# Fitting a nanobody to an MmcQ/YjbR family protein

How does a binder grip a surface where aromatic rings sit beside flexible, positively charged lysines? It has to cover the greasy parts while leaving charges and backbone groups with partners or access to water. That is the problem this site on an MmcQ/YjbR family DNA-binding protein poses for a nanobody.

Target sequence: MTDEDLISLALGLPEAAESSHFGTRDFRVRGKIFMTLRGPDFCVVKLTPDQQQMASAVMPRHVAAVPGSWGLKGWTRLFHRDAGNEEIKRLLRQAWRNVAPKSMALPED

Starting nanobody: QWQLVESGGGLVQAGGSLRLSCTASGFTFSDNMMGWYRQTAGNEREWVAFIDDDGITNYADSVKGRFTISRDNAKNTVYLQMNSLKPEDTAVYYCAALDGDTAELSWGQGTPVTVSS

Folding the sequences together gives this model.
């Protein structure tokens, strides 16, 4: 998935908005960050620890926890450029769901 | 509930120095990314400096070499040492924290800094 496709997918989620924190571009729903453009060749998404463990096992070449205490909280690196588009889309939708209000619907694609 | 409270702002002559402090209460300080922003009238808040939970720092180009961010986790406090101040550094300075559990930025109330020529 290209960086441009990733950004378009993030902004296509309900009430998604681009912002930044401490000089790094981020994507938020109702003020909560679900994705950051941290690295030149990866993004970071807010998964649960269980989702992170599952995604890392299924996609070990494309998914790795952020090092340190942030990774323990579920923040996860996605090496999206050589990964399948449907897999990255699913993980991004999970990240949005994790931080969005429970009452906010996520339409099927 | 937790809070961020800034202090140390004031009036200073160009070329002078100030040290800003931001004290956090009601949460575990050591797990958060901390930083400083500033805002002039009619403009959006501008990022100034950041320090992560490992003590890694970064700065906006406009302050690099003049400002130093540091943290004291025992006191739940982040500092901004501002040296060689210029009139264009005049702003309200805000402390910010990114909470890794809630995925939210939190803000202090701001401390005004005026640098006179």

The structures here are computed, so every effect on binding is a prediction, not a measurement. Each candidate mutates the baseline, meaning the best design so far, and is compared with it. Numbering runs sequentially along each chain, without an antibody scheme. Residues belong to the nanobody unless marked as the target's, and CDR1, CDR2 and CDR3 are its variable loops.

## The loops around target Trp70 and Lys73

What happens with tyrosine in place of both Asp31 and Asp101, phenylalanine in place of Asp99 and aspartate in place of Gly100?

Result: The candidate is a far poorer predicted binder. Tyr101 finds new packing but gives up the salt bridge to target Lys73. CDR3 also loses backbone hydrogen bonds to target Ile33 and Trp75, suggesting a displaced loop.

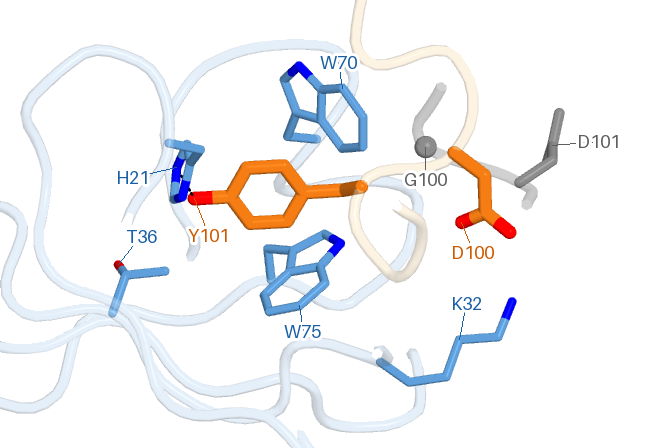
Tyr101 and Asp100 near target His21, Trp70 and Trp75, with the old binder overlaid on the new pose (old side chains gray, new orange, target blue). Each close-up shows one of several predicted models, with close polar atoms joined by dashes; the description keeps to bonds found in a majority of the models.

What about threonine in place of Asp53, with glutamine in place of Asp101, Ala103 and Glu104?

Result: Predicted binding is weaker. The hydrogen bond to target Ser69 and the salt bridge to target Lys73 disappear, and a new bridge from Asp52 to target Arg38 apparently cannot compensate.

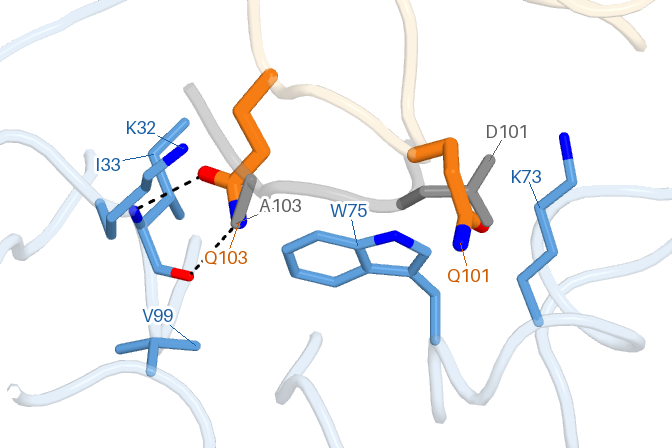
Gln103 and Gln101 with target Lys32, Ile33, Lys73 and Trp75.

How does the nanobody fare with glycine in place of Met34, tyrosine in place of Asp53 and serine in place of Thr102?

Result: It is a better predicted binder and becomes the baseline. In CDR2, Tyr53 trades a hydrogen bond with target Ser69 for one to the backbone of target Pro67, and rests against target Trp70. That aromatic contact may explain the gain, since the other two positions remain marginal contacts.

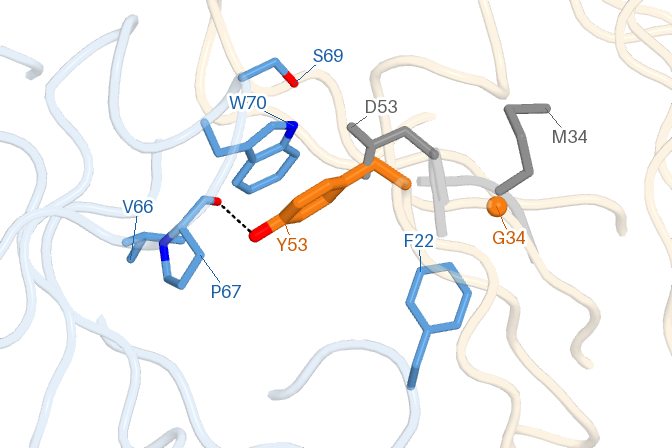
Tyr53 and Gly34 with target Phe22, Pro67 and Trp70.

## The pocket for target Phe22 and its neighboring loops

What does CDR1 make of phenylalanine in place of Met33 and methionine in place of Gly35?

Result: This is a far poorer predicted binder, with no reliable bound arrangement. In the baseline, Met33 touches target Phe22 and Trp70, and Gly35 grazes the former, so extra bulk may crowd that ring.

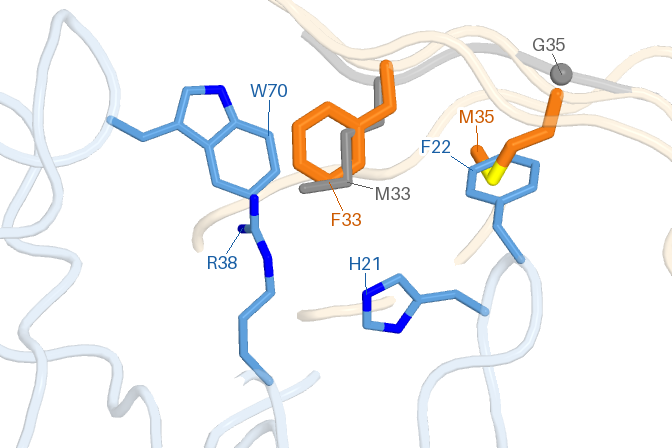
Phe33 and Met35 overlaid on the earlier pose, near target Phe22 and Trp70.

What follows from methionine in place of Asp31, glutamate in place of Gly100 and glutamine in place of Ser102?

Result: The candidate is predicted to bind far more weakly. Glu100 adds hydrogen bonds to target Ser69 and Trp70, and Gln102 to target Lys32, but Met33 leaves target Phe22. New polar contacts may not repay lost packing and the cost of shedding water.

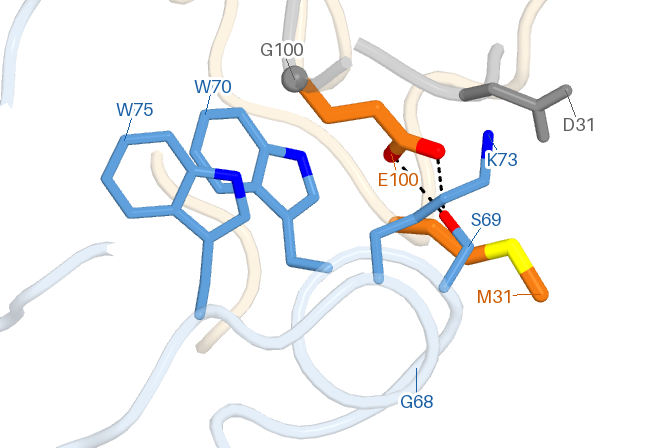
Glu100 and Met31 with target Ser69, Trp70 and Lys73.

How about leucine in place of Ala97 and tyrosine in place of Asp101, both in CDR3?

Result: Predicted affinity falls. Position 97 still only grazes target Phe22, while Tyr101 lies against target Lys73 without pairing with its charge. Losing that pairing plausibly matters, even though Asp31 now bridges to the same lysine.

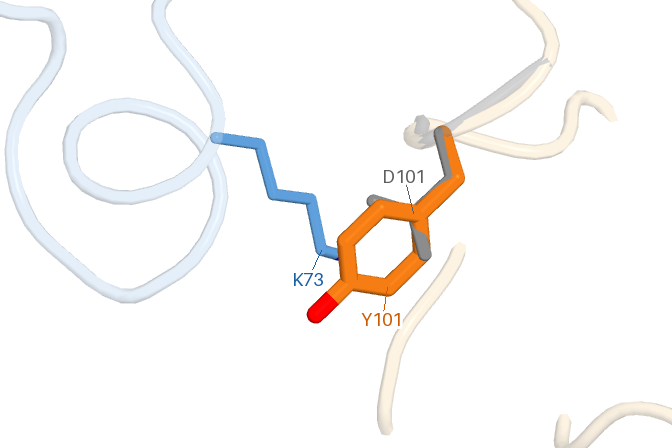
Tyr101 beside target Lys73.

What comes of proline in place of Tyr53 and tryptophan in place of Ser102?

Result: Modeled binding is much weaker. Proline has no hydroxyl to bond with target Pro67 and scarcely reaches target Trp70. Trp102 bonds to target Lys32 through its backbone, but Glu104 stops packing there.

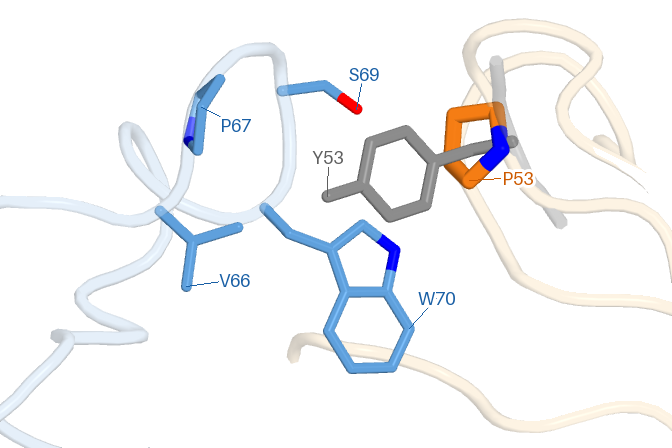
Pro53 with target Pro67, Ser69 and Trp70.

What if the nanobody has tyrosine in place of Met33, tryptophan in place of Ala97 and lysine in place of Leu105?

Result: It is a much poorer predicted binder, and its placement is uncertain. All three original residues lie near target Phe22, where larger rings and a charge may be hard to accommodate.

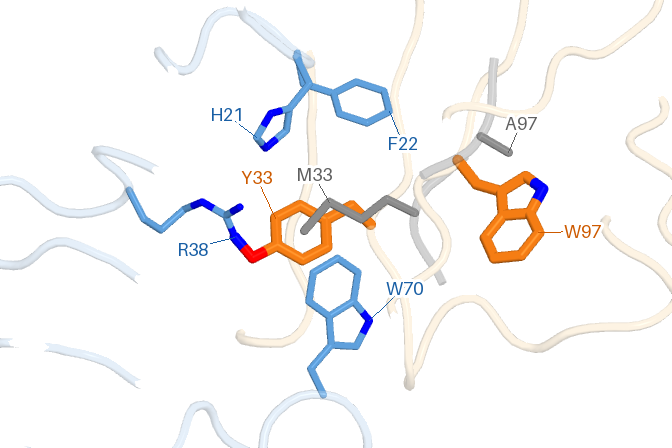
Tyr33 and Trp97 with target His21, Phe22 and Trp70.

And methionine in place of both Asn32 and Gly34, isoleucine in place of Met33 and phenylalanine in place of Ala96?

Result: Predicted binding drops sharply, leaving no trustworthy complex to inspect. Met33 and the small Ala96 both contact target Phe22 in the baseline, so a ring at 96 could compete for its space.

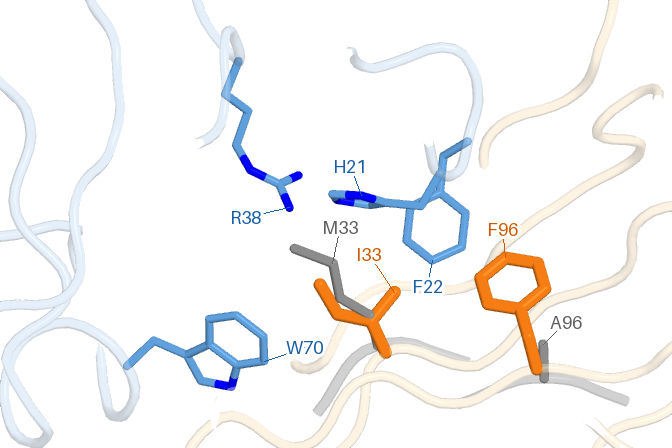
Ile33 and Phe96 with target His21, Phe22 and Trp70.

## CDR3 and CDR1 across the aromatic surface

What is the effect of aspartate in place of Tyr53, phenylalanine in place of Gly100 and isoleucine in place of Leu105?

Result: The candidate is a poorer predicted binder. Phe100 gains packing against target Ser69, Trp70 and Lys73. However, position 105 shifts from target Phe22 to target His21, and Met33 loses target Trp70, which may outweigh that gain.

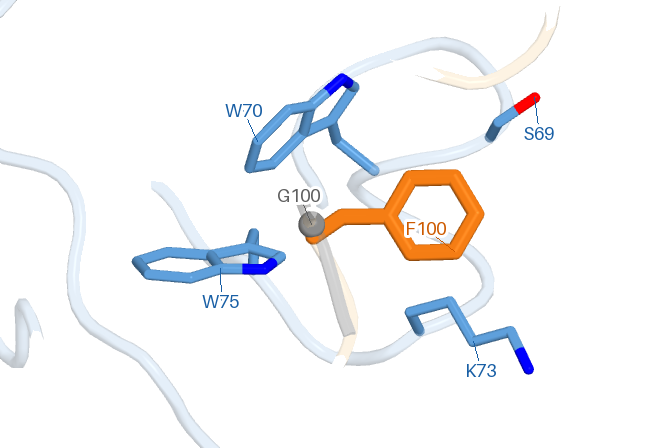
Phe100 with target Ser69, Trp70, Lys73 and Trp75.

How does phenylalanine in place of both Met33 and Ala103 combine with leucine in place of Gly100?

Result: Binding is predicted to be far weaker, with no dependable docking position. In the baseline, Ala103 pairs backbone to backbone with target Ile33. Such a close approach may leave little room for a ring, though the other mutations could also be responsible.

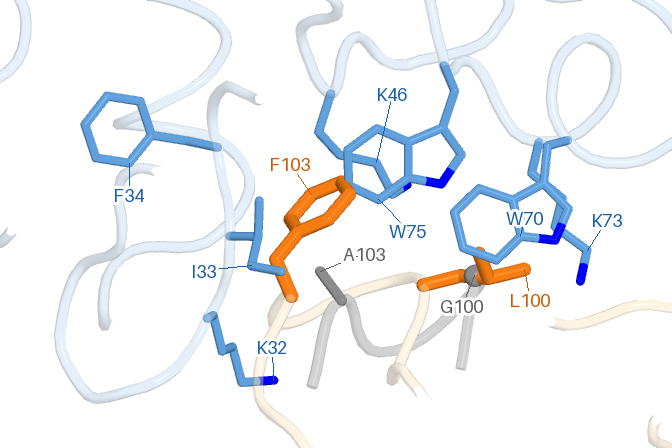
Phe103 and Leu100 overlaid on the earlier pose, near target Ile33, Trp70 and Trp75.

What about arginine in place of Asp31 and glycine in place of Asp99?

Result: This pair makes a far poorer predicted binder whose contacts cannot be assigned reliably. Asp31 normally bonds through its backbone to target Trp70, which Asp99 only brushes. Removing two acids and adding a positive charge may be unfavorable near the target's lysines.

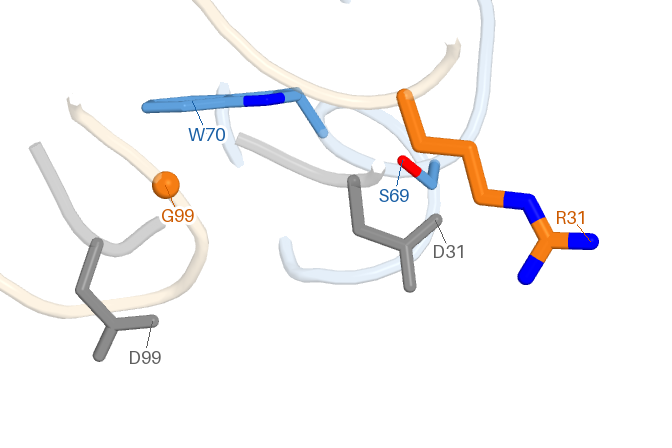
Arg31 and Gly99 with target Ser69 and Trp70.

How does CDR3 respond to glycine in place of Leu98, alanine in place of Gly100 and asparagine in place of Asp101?

Result: Predicted affinity falls steeply. Glycine cannot reproduce leucine's packing against target His21, Ile33 and Trp70. The salt bridge to target Lys73 and backbone bonds to target Ile33 and Trp75 also go, suggesting that the loop loses its anchors.

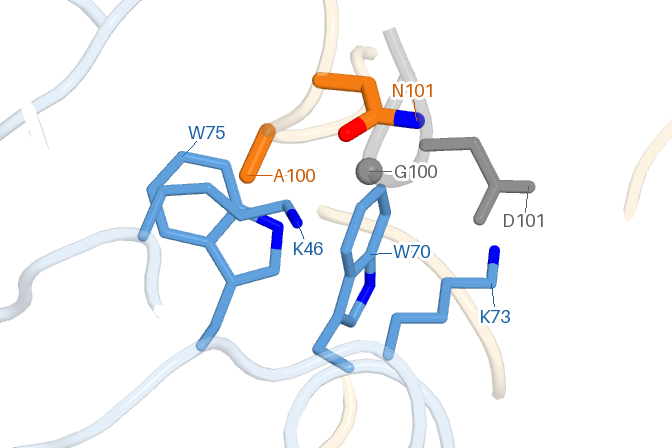
Ala100 and Asn101 with target Lys46, Trp70, Lys73 and Trp75.

What happens with aspartate in place of Asn32, phenylalanine in place of Gly35 and tryptophan in place of Ser102?

Result: The candidate is predicted to bind much more weakly, in an uncertain orientation. The original residues hardly contact the target, but that need not mean there is room for large rings.

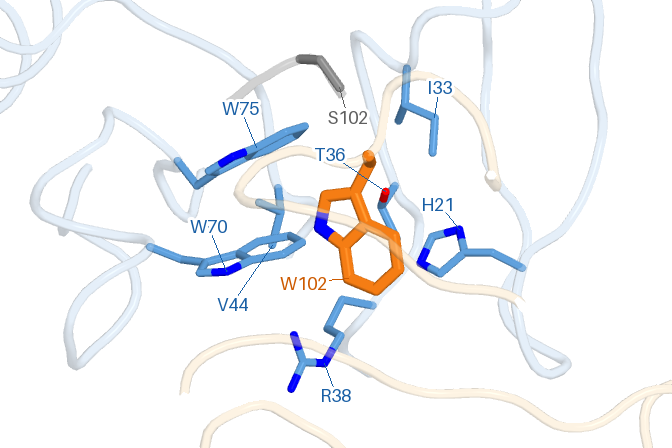
Trp102 overlaid on the earlier pose, with target His21, Ile33, Trp70 and Trp75.

What do tryptophan in place of Met33 and tyrosine in place of Ser102 bring?

Result: They give a far poorer predicted binder. Trp33 keeps methionine's partners and adds target His21 and Arg38, while Tyr102 bonds through its backbone to target Lys32. These contacts do not explain the decline.

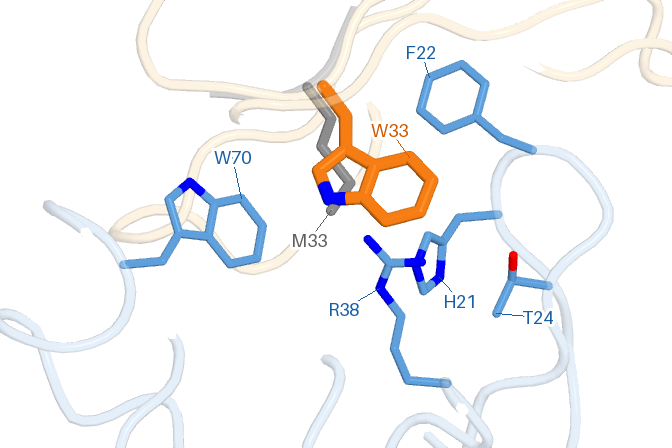
Trp33 with target His21, Phe22, Arg38 and Trp70.

What of asparagine in place of Asp31, aspartate in place of Gly35, proline in place of Tyr53 and methionine in place of Leu105?

Result: Computed binding is far weaker, and no convincing complex emerges. Possible causes include putting a charge beside target Phe22 and removing the tyrosine that contacts target Pro67 and Trp70.

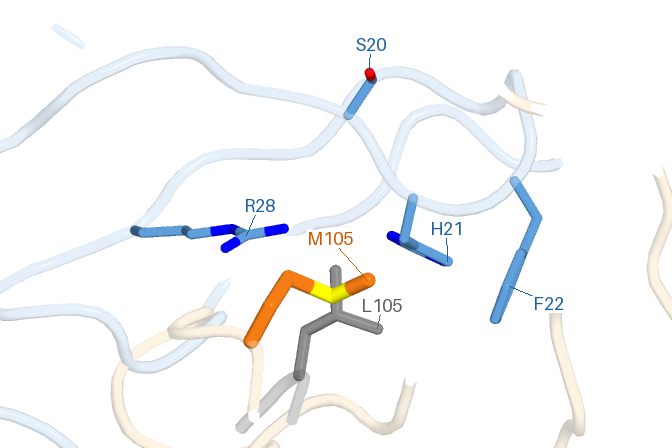
Met105 overlaid on the earlier pose, near target His21, Phe22 and Arg28.

## CDR2 and the surroundings of target Pro67

How does a candidate fare with methionine in place of Gly34, aspartate in place of Tyr53, leucine in place of Asp54 and proline in place of Gly100?

Result: It is predicted to bind more tightly, and all four mutations enter the baseline, two of them restoring starting residues. Leu54 covers target Pro67 and Gly68, where aspartate has no lasting contact. Pro100 keeps the backbone bond to target Trp75, adds packing against target Trp70 and Lys73, and may stiffen CDR3. Asp53 and Asp31 bond to target Ser69, and Asp31 also pairs with target Lys73. The gain plausibly comes from adding nonpolar contact while keeping polar anchors, though no mutation is isolated.

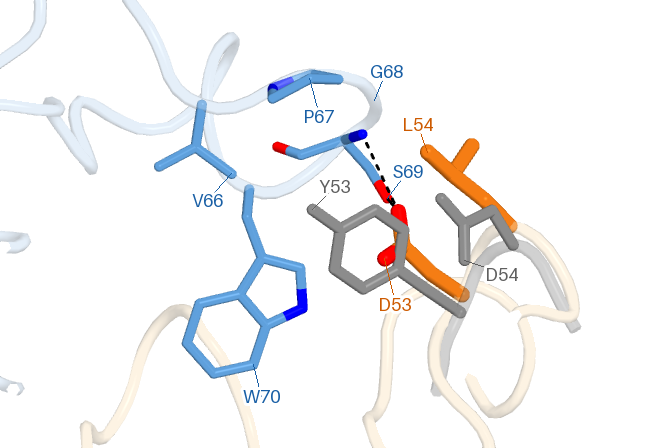
Asp53 and Leu54 with target Pro67, Gly68, Ser69 and Trp70.

What changes with leucine in place of Asn32 in CDR1 and glycine in place of Asn58 in CDR2?

Result: This is a better predicted binder and becomes the baseline. Neither position holds a steady contact with the target, before or after. Asp31 gains packing against target Lys73, while Met33 loses target Trp70 and Leu105 loses target His21. The contacts offer no clear explanation, so the effect may be indirect.

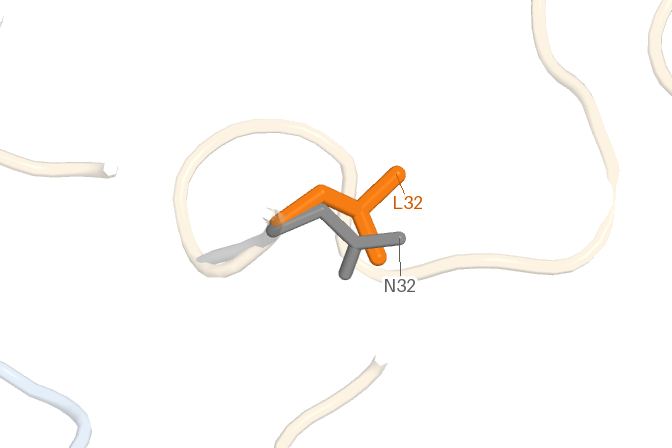
Leu32, with no target residue close enough to draw.

And asparagine in place of both Leu32 and Leu54?

Result: The nanobody is predicted to bind more weakly, so both leucines stay. Polar Asn54 only skims target Pro67, Asp53 loses its contacts with target Trp70 and the backbone of target Ser69, and Asp31 stops packing against target Lys73. Leu54 may help seat CDR2, although the mutation at 32 could share the blame.

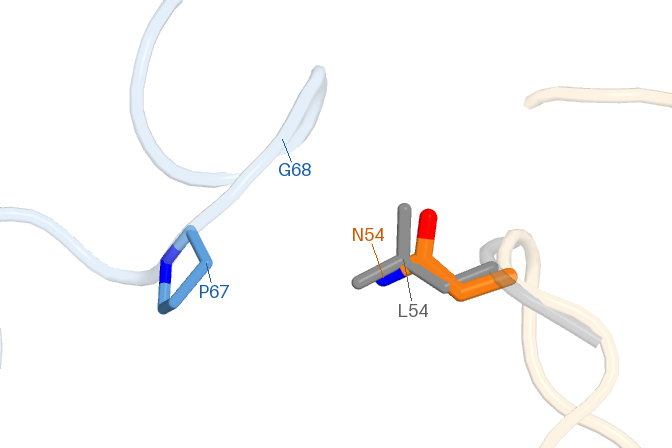
Asn54 beside target Pro67 and Gly68.

## The whole interface

The best design overall carries Leu32, Leu54, Gly58, Pro100 and Ser102, and is a far better predicted binder than the starting nanobody, with a confidently modeled interface.

Final sequence: QWQLVESGGGLVQAGGSLRLSCTASGFTFSDLMMGWYRQTAGNEREWVAFIDDLGITGYADSVKGRFTISRDNAKNTVYLQMNSLKPEDTAVYYCAALDPDSAELSWGQGTPVTVSS

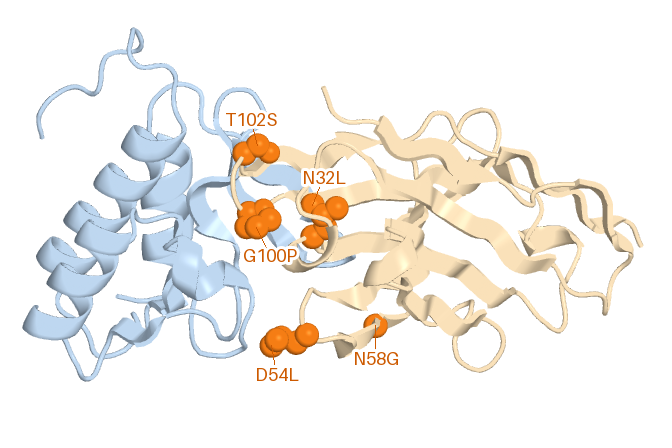
The final complex, with the target pale blue, the binder pale orange and side chains that differ from the start as orange spheres.

The predictions favor a hydrophobic pocket for target Phe22, built from Met33, Tyr37, Trp47, Phe50, Ala96 and Leu105. They favor keeping flexible methionine at 33 and small residues at 35 and 96. Every candidate that alters one of those three fares much worse, though always alongside other mutations.

In CDR3, the preferred pattern is leucine at 98 against target His21, Ile33 and Trp70, compact proline at 100, and small alanine at 103, with the backbone bonds to target Trp75 and Ile33 intact. Acids suit the lysines: Asp31 and Asp101 pair with target Lys73, and Glu104 with target Lys32. In CDR2, the models favor a hydrogen-bonding aspartate or tyrosine at 53 and nonpolar leucine at 54.

The predictions argue against crowding the pocket, removing the paired acids or putting proline at 53. They also caution against judging a mutation by its new contacts alone, without checking which existing ones survive.